# Mutations at the interface of a nanobody with PTPN20

Target, human tyrosine-protein phosphatase non-receptor type 20 (PTPN20): IMQEFMALELKNLPGEFNSGNQPSNREKNRYRDILPYDSTRVPLGKSKDYINASYIRIVNCGEEYFYIATQGPLLSTIDDFWQMVLENNSNVIAMITREIEGGIIKCYHYWPISLKKPLELKHFRVFLENYQILQYFIIRMFQVVEKSTGTSHSVKQLQFTKWPDHGTPASADSFIKYIRYARKSHLTGPMVVHCSAGIGRTGVFLCVDVVFCAIVKNCSFNIMDIVAQMREQRSGMVQTKEQYHFCYDIVLEV

Starting nanobody: QVQLQESGGGLVQPGGSLRLSCAASGFTFSDYAMSWVRQAPGEGREWVSSISYSGGYTYYADSVKGRFTIARDNVKNTLYLLMDSLKSDDTAVYYCAKEGSHLEYAEYSPLEGYFDYWGQGTQVTVSS

This is the structural model for those sequences.
């Protein structure tokens, strides 16, 4: 496991980060050192505007699993985030962070606060229709209305609330249930998955989701290969050796 | 030159109230989230409360929820902490802290690395 992670860390990947490094886009990045590759970044609208987000396609046993890996939205990028979700027809958002952890803001509150008052965006209105608070994650159902057409889109957000400030979850069972619920909820578009930077916990989620799908289909899988594919499309996916080891720990428990 | 200056600390009885202020200068105050962090004698620094740059979102440590209120005035460049129902456990030096301008990612960031500027602190003492 450790030797695999070290090999992944040493691999020289020839990607460029020109769009994220443009002076006008620097304020759109939560962390100045976590950027999407130019070749896989998610464009916004006709002008291909910038958001810190990457398309991730993982191939295993002839099946393709499609995701968007992104940072936790900044207060200034909330409009861009919802635009991305709707333009890609995504119906699931997996949020693997609390808004603040140990005094460090990880993600701003990008959804409507109450059932009564929608979130007003430039081109959209987001309604919170229902929510359910479970022991380890919160389920939120949103209806997103495009102002110009009246077209309506249903989006389910699943917020995992028990990732520890340090390390990985002590109980793999809660995270397993969360991932399975997210996969069952998927209907359209890529799953949008984020934590704070969109590489660590997000990488663990993607890896484990692909492995679970492979197990259900009685197909082989290789965690090192899956993580290698992710890293070609967003730099640094599965950030720490502890997170990499956790991917194996979860698989062994299933 | 970034400057953060706290005021409003003092001696108060249990159950009492205090209002802390933090005057900010040398940066665009409304561009950054702001926080209160406290340090009791012989203890490490403990995060107390944070407020988003617009003031639209507030966050509290479990130990102070329902008793403390954070606020900001982006016209006066001032951060506030209204402390009600004070307990002896709230005795500490209270620091105003500014979110860093150019954050680099670390999964296990300490508070000291997240904030790039701190005030001098104001002493709050809760005793009978």
């Amino acid at each position: 496991i450790m030797q695999e992670f070290m090999a992944l860390e040493l691999k020289n990947l020839p990607g460029e980060f020109n769009s994220g490094n443009q002076p006008s886009n620097r304020e759109k990045n939560r962390y100045r050192d976590i950027l999407p590759y130019d070749s896989t970044r998610v464009p916004l609208g006709k002008s291909k505007d910038y958001i810190n987000a990457s398309y991730i396609r993982i191939v295993n046993c002839g099946e393709e699993y499609f995701y968007i890996a992104t940072q936790g939205p900044l207060l200034s990028t909330i409009d861009d985030f919802w635009q991305m979700v709707l333009e890609n027809n995504s119906n699931v958002i997996a949020m693997i962070t609390r808004e603040i952890e140990g005094g460090i803001i990880k993600c701003y509150h990008y959804w409507p606060i109450s059932l009564k008052k929608p979130l007003e965006l430039k081109h959209f209105r987001v309604f919170l229709e229902n929510y359910q608070i479970l022991q380890y994650f919160i389920i939120r159902m949103f209806q997103v209305v495009e102002k110009s057409t009246g077209t309506s889109h249903s989006v389910k957000q699943l917020q995992f609330t028990k990732w520890p400030d340090h390390g990985t979850p002590a109980s793999a069972d809660s995270f397993i249930k969360y991932i399975r619920y997210a996969r069952k909820s998927h209907l359209t578009g890529p799953m949008v998955v984020h934590c704070s930077a969109g590489i660590g916990r997000t990488g663990v989620f993607l890896c484990v989701d692909v492995v679970f799908c492979a197990i259900v289909k009685n197909c082989s899988f290789n965690i090192m290969d899956i993580v290698a594919q992710m890293r070609e499309q967003r730099s640094g996916m599965v950030q720490t050796k502890e997170q990499y080891h956790f991917c194996y720990d979860i698989v062994l428990e299933v | 030159q970034v400057q953060l200056q706290e005021s409003g600390g003092g001696l108060v009885q249990p159950g009492g109230s205090l209002r802390l202020s933090c005057a900010a200068s040398g940066f665009t105050f409304s561009d950054y989230a702001m926080s209160w962090v406290r340090q009791a004698p012989g203890e490490g620094r403990e995060w107390v409360s944070s407020i988003s740059y617009s003031g639209g979102y507030t966050y509290y440590a479990d130990s102070v929820k329902g008793r403390f209120t954070i606020a900001r005035d982006n016209v006066k460049n001032t951060l506030y902490l209204l402390m009600d129902s004070l307990k002896s456990d709230d005795t500490a030096v209270y620091y105003c802290a500014k979110e860093g301008s150019h954050l680099e990612y670390a999964e296990y960031s300490p508070l000291e690395g997240y904030f790039d500027y701190w005030g001098q602190g104001t002493q709050v003492t809760v005793s009978s």

The site consisted mostly of target loops. The binder's CDR3 lay along target Tyr31 to Ile34 and reached Ala197, Ile199 and Gln239, while CDR2 and framework Trp47 met a patch around target Glu99, Ile100 and His109. Residues are numbered sequentially along each chain, not by an antibody scheme. All structures and binding changes were computed, and none was checked by experiment.

## The middle of CDR3

The first mutant had aspartate in place of binder Ala106, which had no stable contact with the target. The predicted effect on binding was probably negative, and the starting design remained the parent sequence. Asp106 found no partner either. Hydrogen bonds shifted elsewhere, with those from binder Tyr59 and Tyr114 lost and others gained, so any cost may have been indirect.

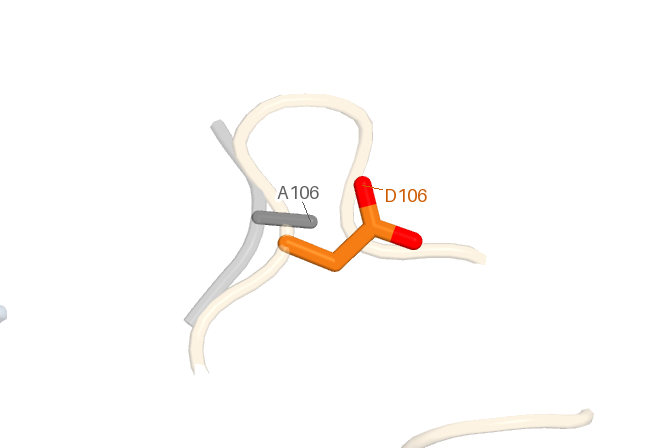
Aspartate in place of binder Ala106, with the old side chain gray and the new one orange; target residues, otherwise blue, are too distant to appear. The close-ups each come from a single predicted structure, whose polar contacts are dashed; the text counts only contacts that most of the models share.

Next came aspartate in place of binder Glu107, which formed a salt bridge with target Arg201. Following this mutation, the target was predicted to be bound less well than by the parent sequence, which was retained. Asp107 made no lasting contact, suggesting that a side chain one carbon shorter could not reach the arginine.

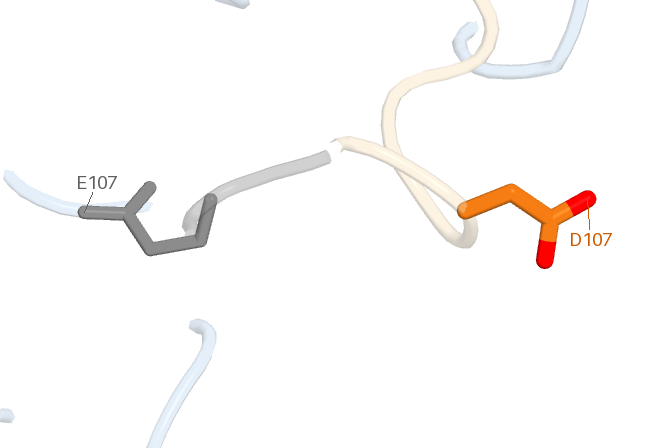
Aspartate in place of binder Glu107, with the old binder overlaid on the new pose and no target residue near enough to draw.

## CDR2 and CDR3 together

One mutant combined serine in place of both Tyr53 and Tyr57 with glycine in place of the noncontacting Ala106. Binder Tyr53 had rested on target Leu75 and bonded to the Ser76 backbone; Tyr57 had met target His109 and Ile113 and bonded to the His109 backbone. Predicted engagement with the target intensified, and this became the parent sequence. The serines only grazed the target, but binder Ser54 gained a hydrogen bond to target Tyr108, and binder Tyr108 moved from target His166 to Ile104. Smaller residues may have let the loops settle differently, though no single mutation could be credited.

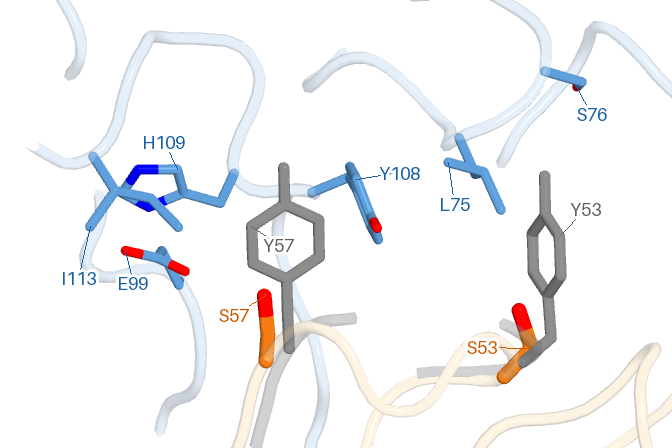
Serine in place of binder Tyr53 and Tyr57, with target Leu75, Ser76, Glu99, Tyr108, His109 and Ile113.

The next carried leucine in place of Ser101, threonine in place of His102 and aspartate in place of Glu107. Binder Ser101 had no regular partner, His102 lay against target Arg32, and Glu107 now only brushed target His166. The prediction marked this as a far worse binder, and it was dropped. No reliable pose emerged, so contacts could not explain the loss.

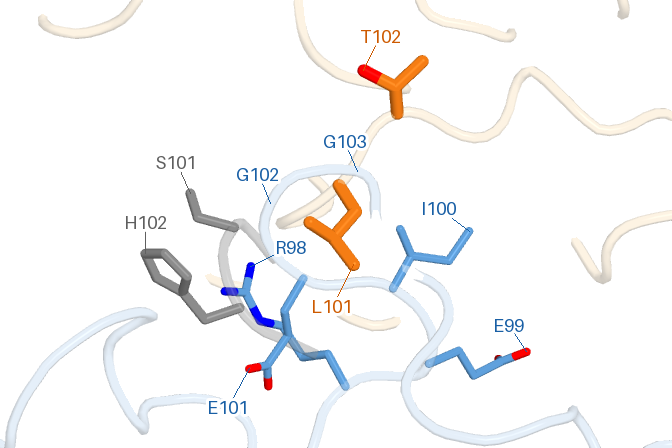
Leucine and threonine in place of binder Ser101 and His102, with the old binder overlaid on the new pose beside target Arg98 to Gly103.

Leucine in place of Ser101 and aspartate in place of Glu107 were then joined by threonine in place of binder Ser52, which lightly touched target Tyr108. As far as predicted binding went, the combination was neutral, and the parent sequence stood. Thr52 sat more fully against that ring, Leu101 had no partner, and Asp107 grazed target His166. Shortening Glu107 may have mattered less here because its salt bridge was already absent.

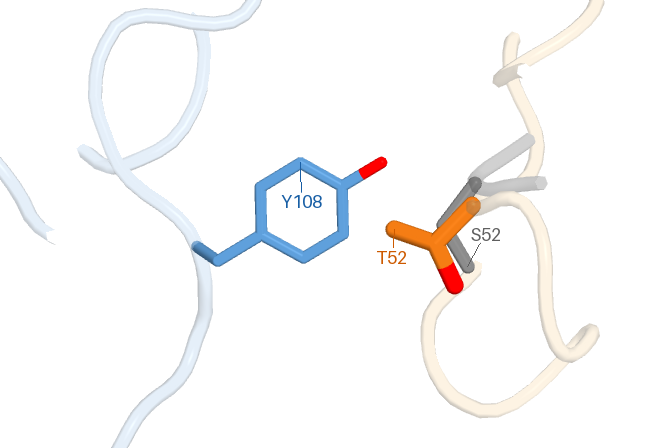
Threonine in place of binder Ser52, beside target Tyr108.

The same Leu101 and Asp107 mutations next accompanied serine in place of binder Gly106, which had no steady contact. The computed effect on binding was strongly negative, and the mutant was discarded. It could not be placed with confidence. The loop may have needed glycine's flexibility in this combination, but no contacts were available to support that inference.

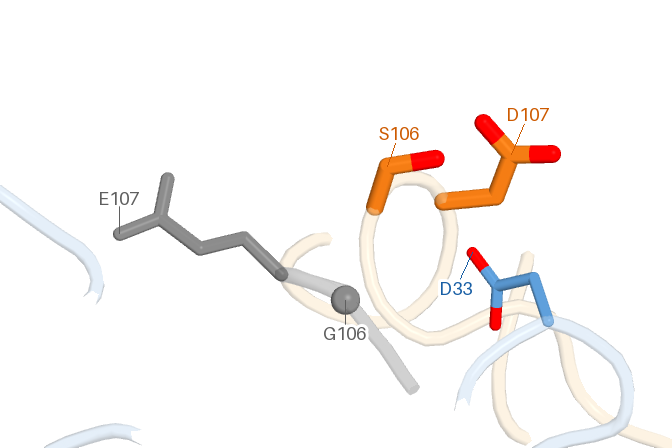
Serine and aspartate in place of binder Gly106 and Glu107, with the old binder overlaid on the new pose near target Asp33.

## The CDR1 edge

Arginine was introduced in place of binder Asp31, which had no consistent target contact. Following this mutation, the target was expected to be bound slightly better, and the mutant became the parent sequence. Arg31 just reached target Glu27, while binder Ser54 lost its hydrogen bond to target Tyr108. Exchanging a negative charge for a positive one near a glutamate plausibly supplied a weak attraction.

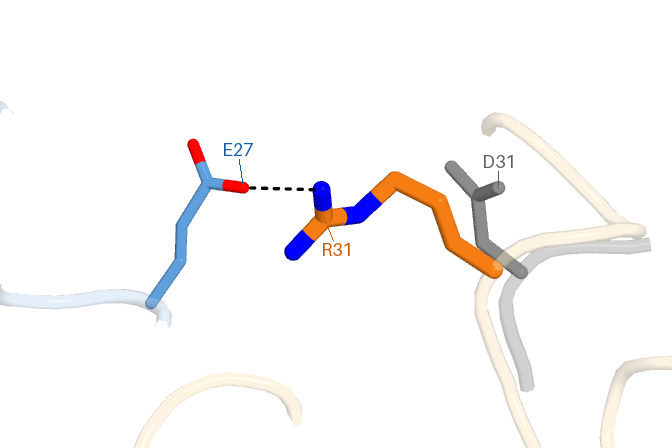
Arginine in place of binder Asp31, near target Glu27.

## Across the binding face

A broader mutant had glutamine in place of Ser57, alanine in place of Tyr59, tryptophan in place of Glu99, isoleucine in place of Glu104 and methionine in place of Tyr108. Binder Ser57 and Glu99 had skimmed target His109 and Tyr108, respectively. Binder Tyr59 had bonded to target Glu99 and covered Ile100, Glu104 had formed a salt bridge with target Arg32, and binder Tyr108 had leaned on target Ile104. Modelled engagement faded sharply, and the parent sequence was kept. No dependable pose remained. Losing polar interactions on two patches at once was a possible cause, though individual effects could not be separated.

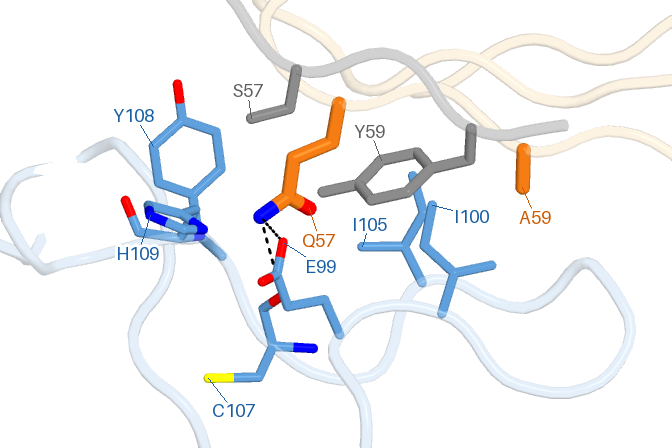
Glutamine and alanine in place of binder Ser57 and Tyr59, with target Glu99, Ile100, Ile105 and Cys107 to His109.

Another mutant had tyrosine in place of Ser57, aspartate in place of Gly106 and serine in place of Glu107. Binder Ser57 and Glu107 had marginal contacts with target His109 and His166, respectively, and Gly106 had none that persisted. It was predicted to be probably a worse binder and was not kept. Tyr57 regained its bond to the target His109 backbone and packed against Leu75, Tyr108 and His109. Asp106 bonded to the backbone of target Ser196 and Gly200. However, binder Tyr105 lost contact with target Ile199, and Tyr114 lost its bond to target Ile105, which may have outweighed the gains.

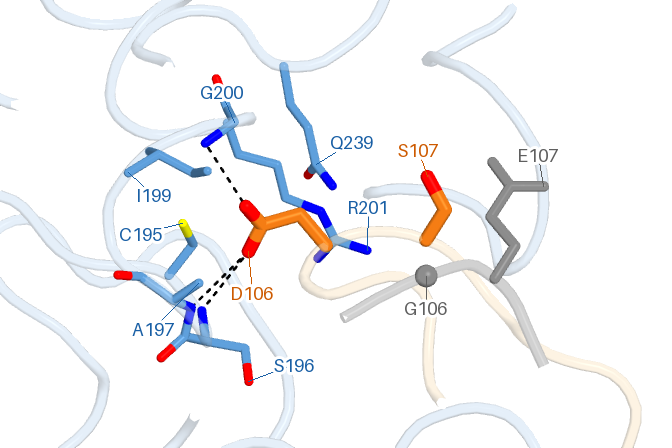
Aspartate and serine in place of binder Gly106 and Glu107, with the old binder overlaid on the new pose among target Cys195, Ser196, Gly200, Arg201 and neighbours.

The following mutant had asparagine in place of Ala33, tryptophan in place of Glu99, aspartate in place of His102, glutamine in place of Tyr105 and leucine in place of Tyr108. Binder Ala33 and Glu99 had both grazed target Tyr108, while binder His102 and Tyr108 had met target Arg32 and Ile104, respectively. Binder Tyr105 had nestled among target Tyr31, Ile34, Ala197, Ile199 and Gln239. For predicted binding, the set was severely detrimental and was rejected. Without a trustworthy pose, the loss could not be traced to any one contact.

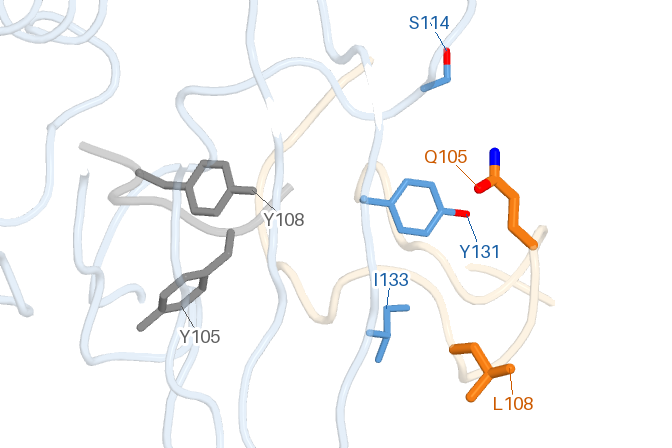
Glutamine and leucine in place of binder Tyr105 and Tyr108, with the old binder overlaid on the new pose near target Ser114, Tyr131 and Ile133.

Aspartate in place of binder Arg31 was then combined with leucine in place of Ser101 and tyrosine in place of Glu107. Arg31 had lightly contacted target Glu27, Glu107 had brushed target His166, and Ser101 had no partner. The predicted effect was strongly negative, leaving the parent sequence unchanged. The pose was unresolved, and the slight contacts of the replaced residues did not account for so large a loss.

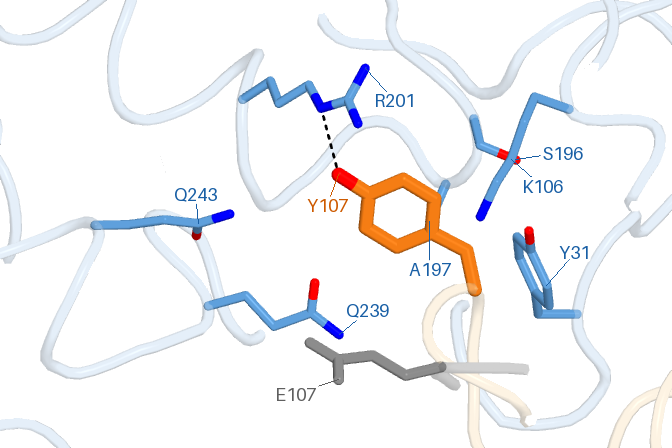
Tyrosine in place of binder Glu107, with the old binder overlaid on the new pose among target Tyr31, Lys106, Arg201, Gln239 and neighbours.

## CDR2 and its surroundings

Tyrosine in place of Ser57, aspartate in place of Gly106 and serine in place of Glu107 recurred, now with aspartate in place of Gly56 and glutamate in place of framework Ala61. Of these binder residues, only Ser57 and Glu107 had touched the target, faintly, at His109 and His166. Following these mutations, the target was predicted to be bound slightly better, and all five entered the parent sequence. Tyr57 again packed against target Leu75, Tyr108 and His109 and made its backbone bond, while binder Tyr59 gained target Ile105. This time Asp106 merely grazed target Asp33, and binder Tyr105 and Tyr114 kept their contacts, possibly allowing a net gain. Asp56, Glu61 and Ser107 had no stable partners, so contacts did not reveal how the two added acids changed the result.

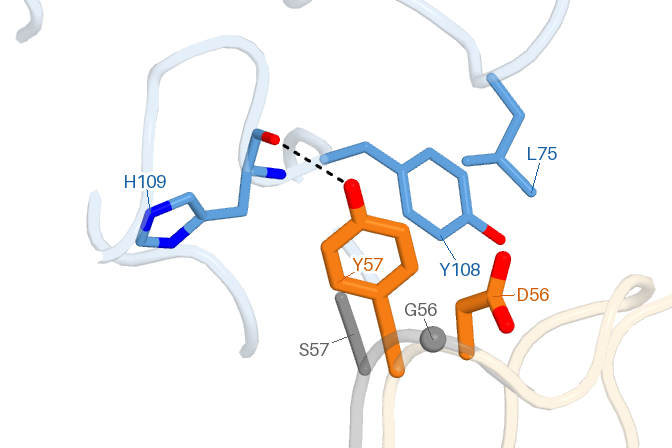
Aspartate and tyrosine in place of binder Gly56 and Ser57, with target Leu75, Tyr108 and His109.

Tryptophan in place of binder Ser54, which skimmed target Leu75, was paired with glutamine in place of binder Tyr108, by then without a steady contact. Predicted engagement remained about level, and neither was adopted. Trp54 lay against Leu75, Gln108 found no partner, and binder Ser107 bonded to target Gln239. The added contacts may have been too exposed to contribute much.

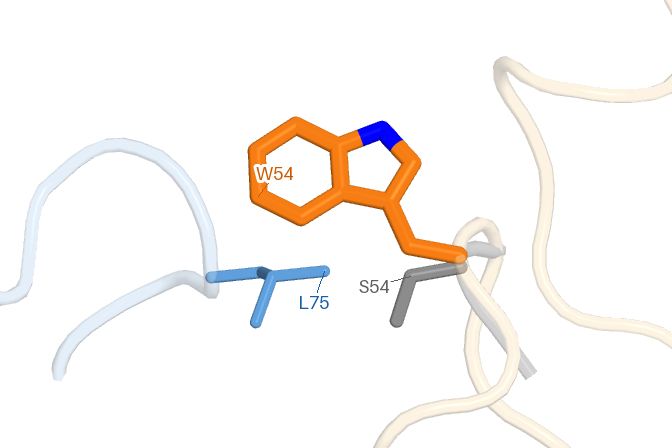
Tryptophan in place of binder Ser54, beside target Leu75.

## The target's Tyr31 to Ile34 loop

Glutamine in place of binder His102 was combined with valine in place of Tyr105. His102 had rested on target Arg32; Tyr105 had contacted target Tyr31, Ile34, Ala197 and Ile199 and hydrogen-bonded to Gln239. The change was computed to be roughly neutral and was not carried forward. Val105 kept target Tyr31, Ile34 and its own backbone bond to Asp33, but lost the rest. Gln102 added a hydrogen bond to Arg32, binder Tyr108 and Leu111 met target Ile104, and binder Tyr108 also bonded to target Lys106. These gains may have offset the missing ring.

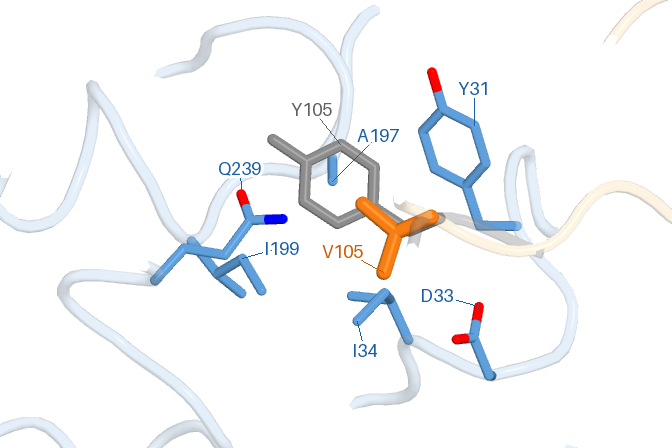
Valine in place of binder Tyr105, with target Tyr31, Asp33, Ile34, Ala197, Ile199 and Gln239.

## The complete interface

The best design carried Arg31, Ser53, Asp56, Glu61, Asp106 and Ser107, with Tyr57 restored, and was predicted to bind far better than the starting nanobody.

Its sequence: QVQLQESGGGLVQPGGSLRLSCAASGFTFSRYAMSWVRQAPGEGREWVSSISSSGDYTYYEDSVKGRFTIARDNVKNTLYLLMDSLKSDDTAVYYCAKEGSHLEYDSYSPLEGYFDYWGQGTQVTVSS

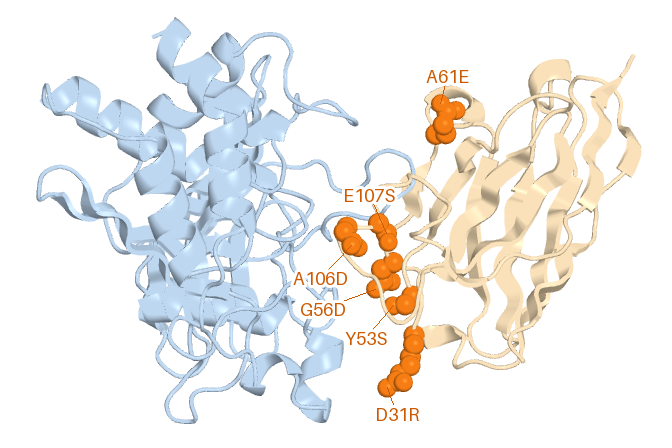
The final complex, with the target pale blue, the binder pale orange and side chains that differ from the start as orange spheres.

The predictions favored a CDR3 lying along target Tyr31 to Ile34, with a backbone bond from binder Leu103 and a salt bridge from Glu104, both to target Arg32. Position 102 suited a polar side chain against that arginine, and position 105 a hydrophobic surface against target Tyr31 and Ile34: histidine with tyrosine and glutamine with valine served about equally.

Binder aromatics covered the other patch, with Trp47 on target Ile100 and Gly103, Tyr59 on Glu99, Ile100 and Ile105, Tyr114 on Ile104, and Tyr57 on Leu75, Tyr108 and His109. None was tested alone, and serine at 57 also appeared in an improved design. A positive charge near target Glu27 was slightly favored.

The predictions argued against shortening an acid engaged in a salt bridge and against replacing many contacting residues at once. Most combinations containing Leu101 also fared poorly, although one was neutral. Preferences at binder positions 106 and 107 depended on the surrounding sequence, and extra contacts alone did not ensure better predicted binding.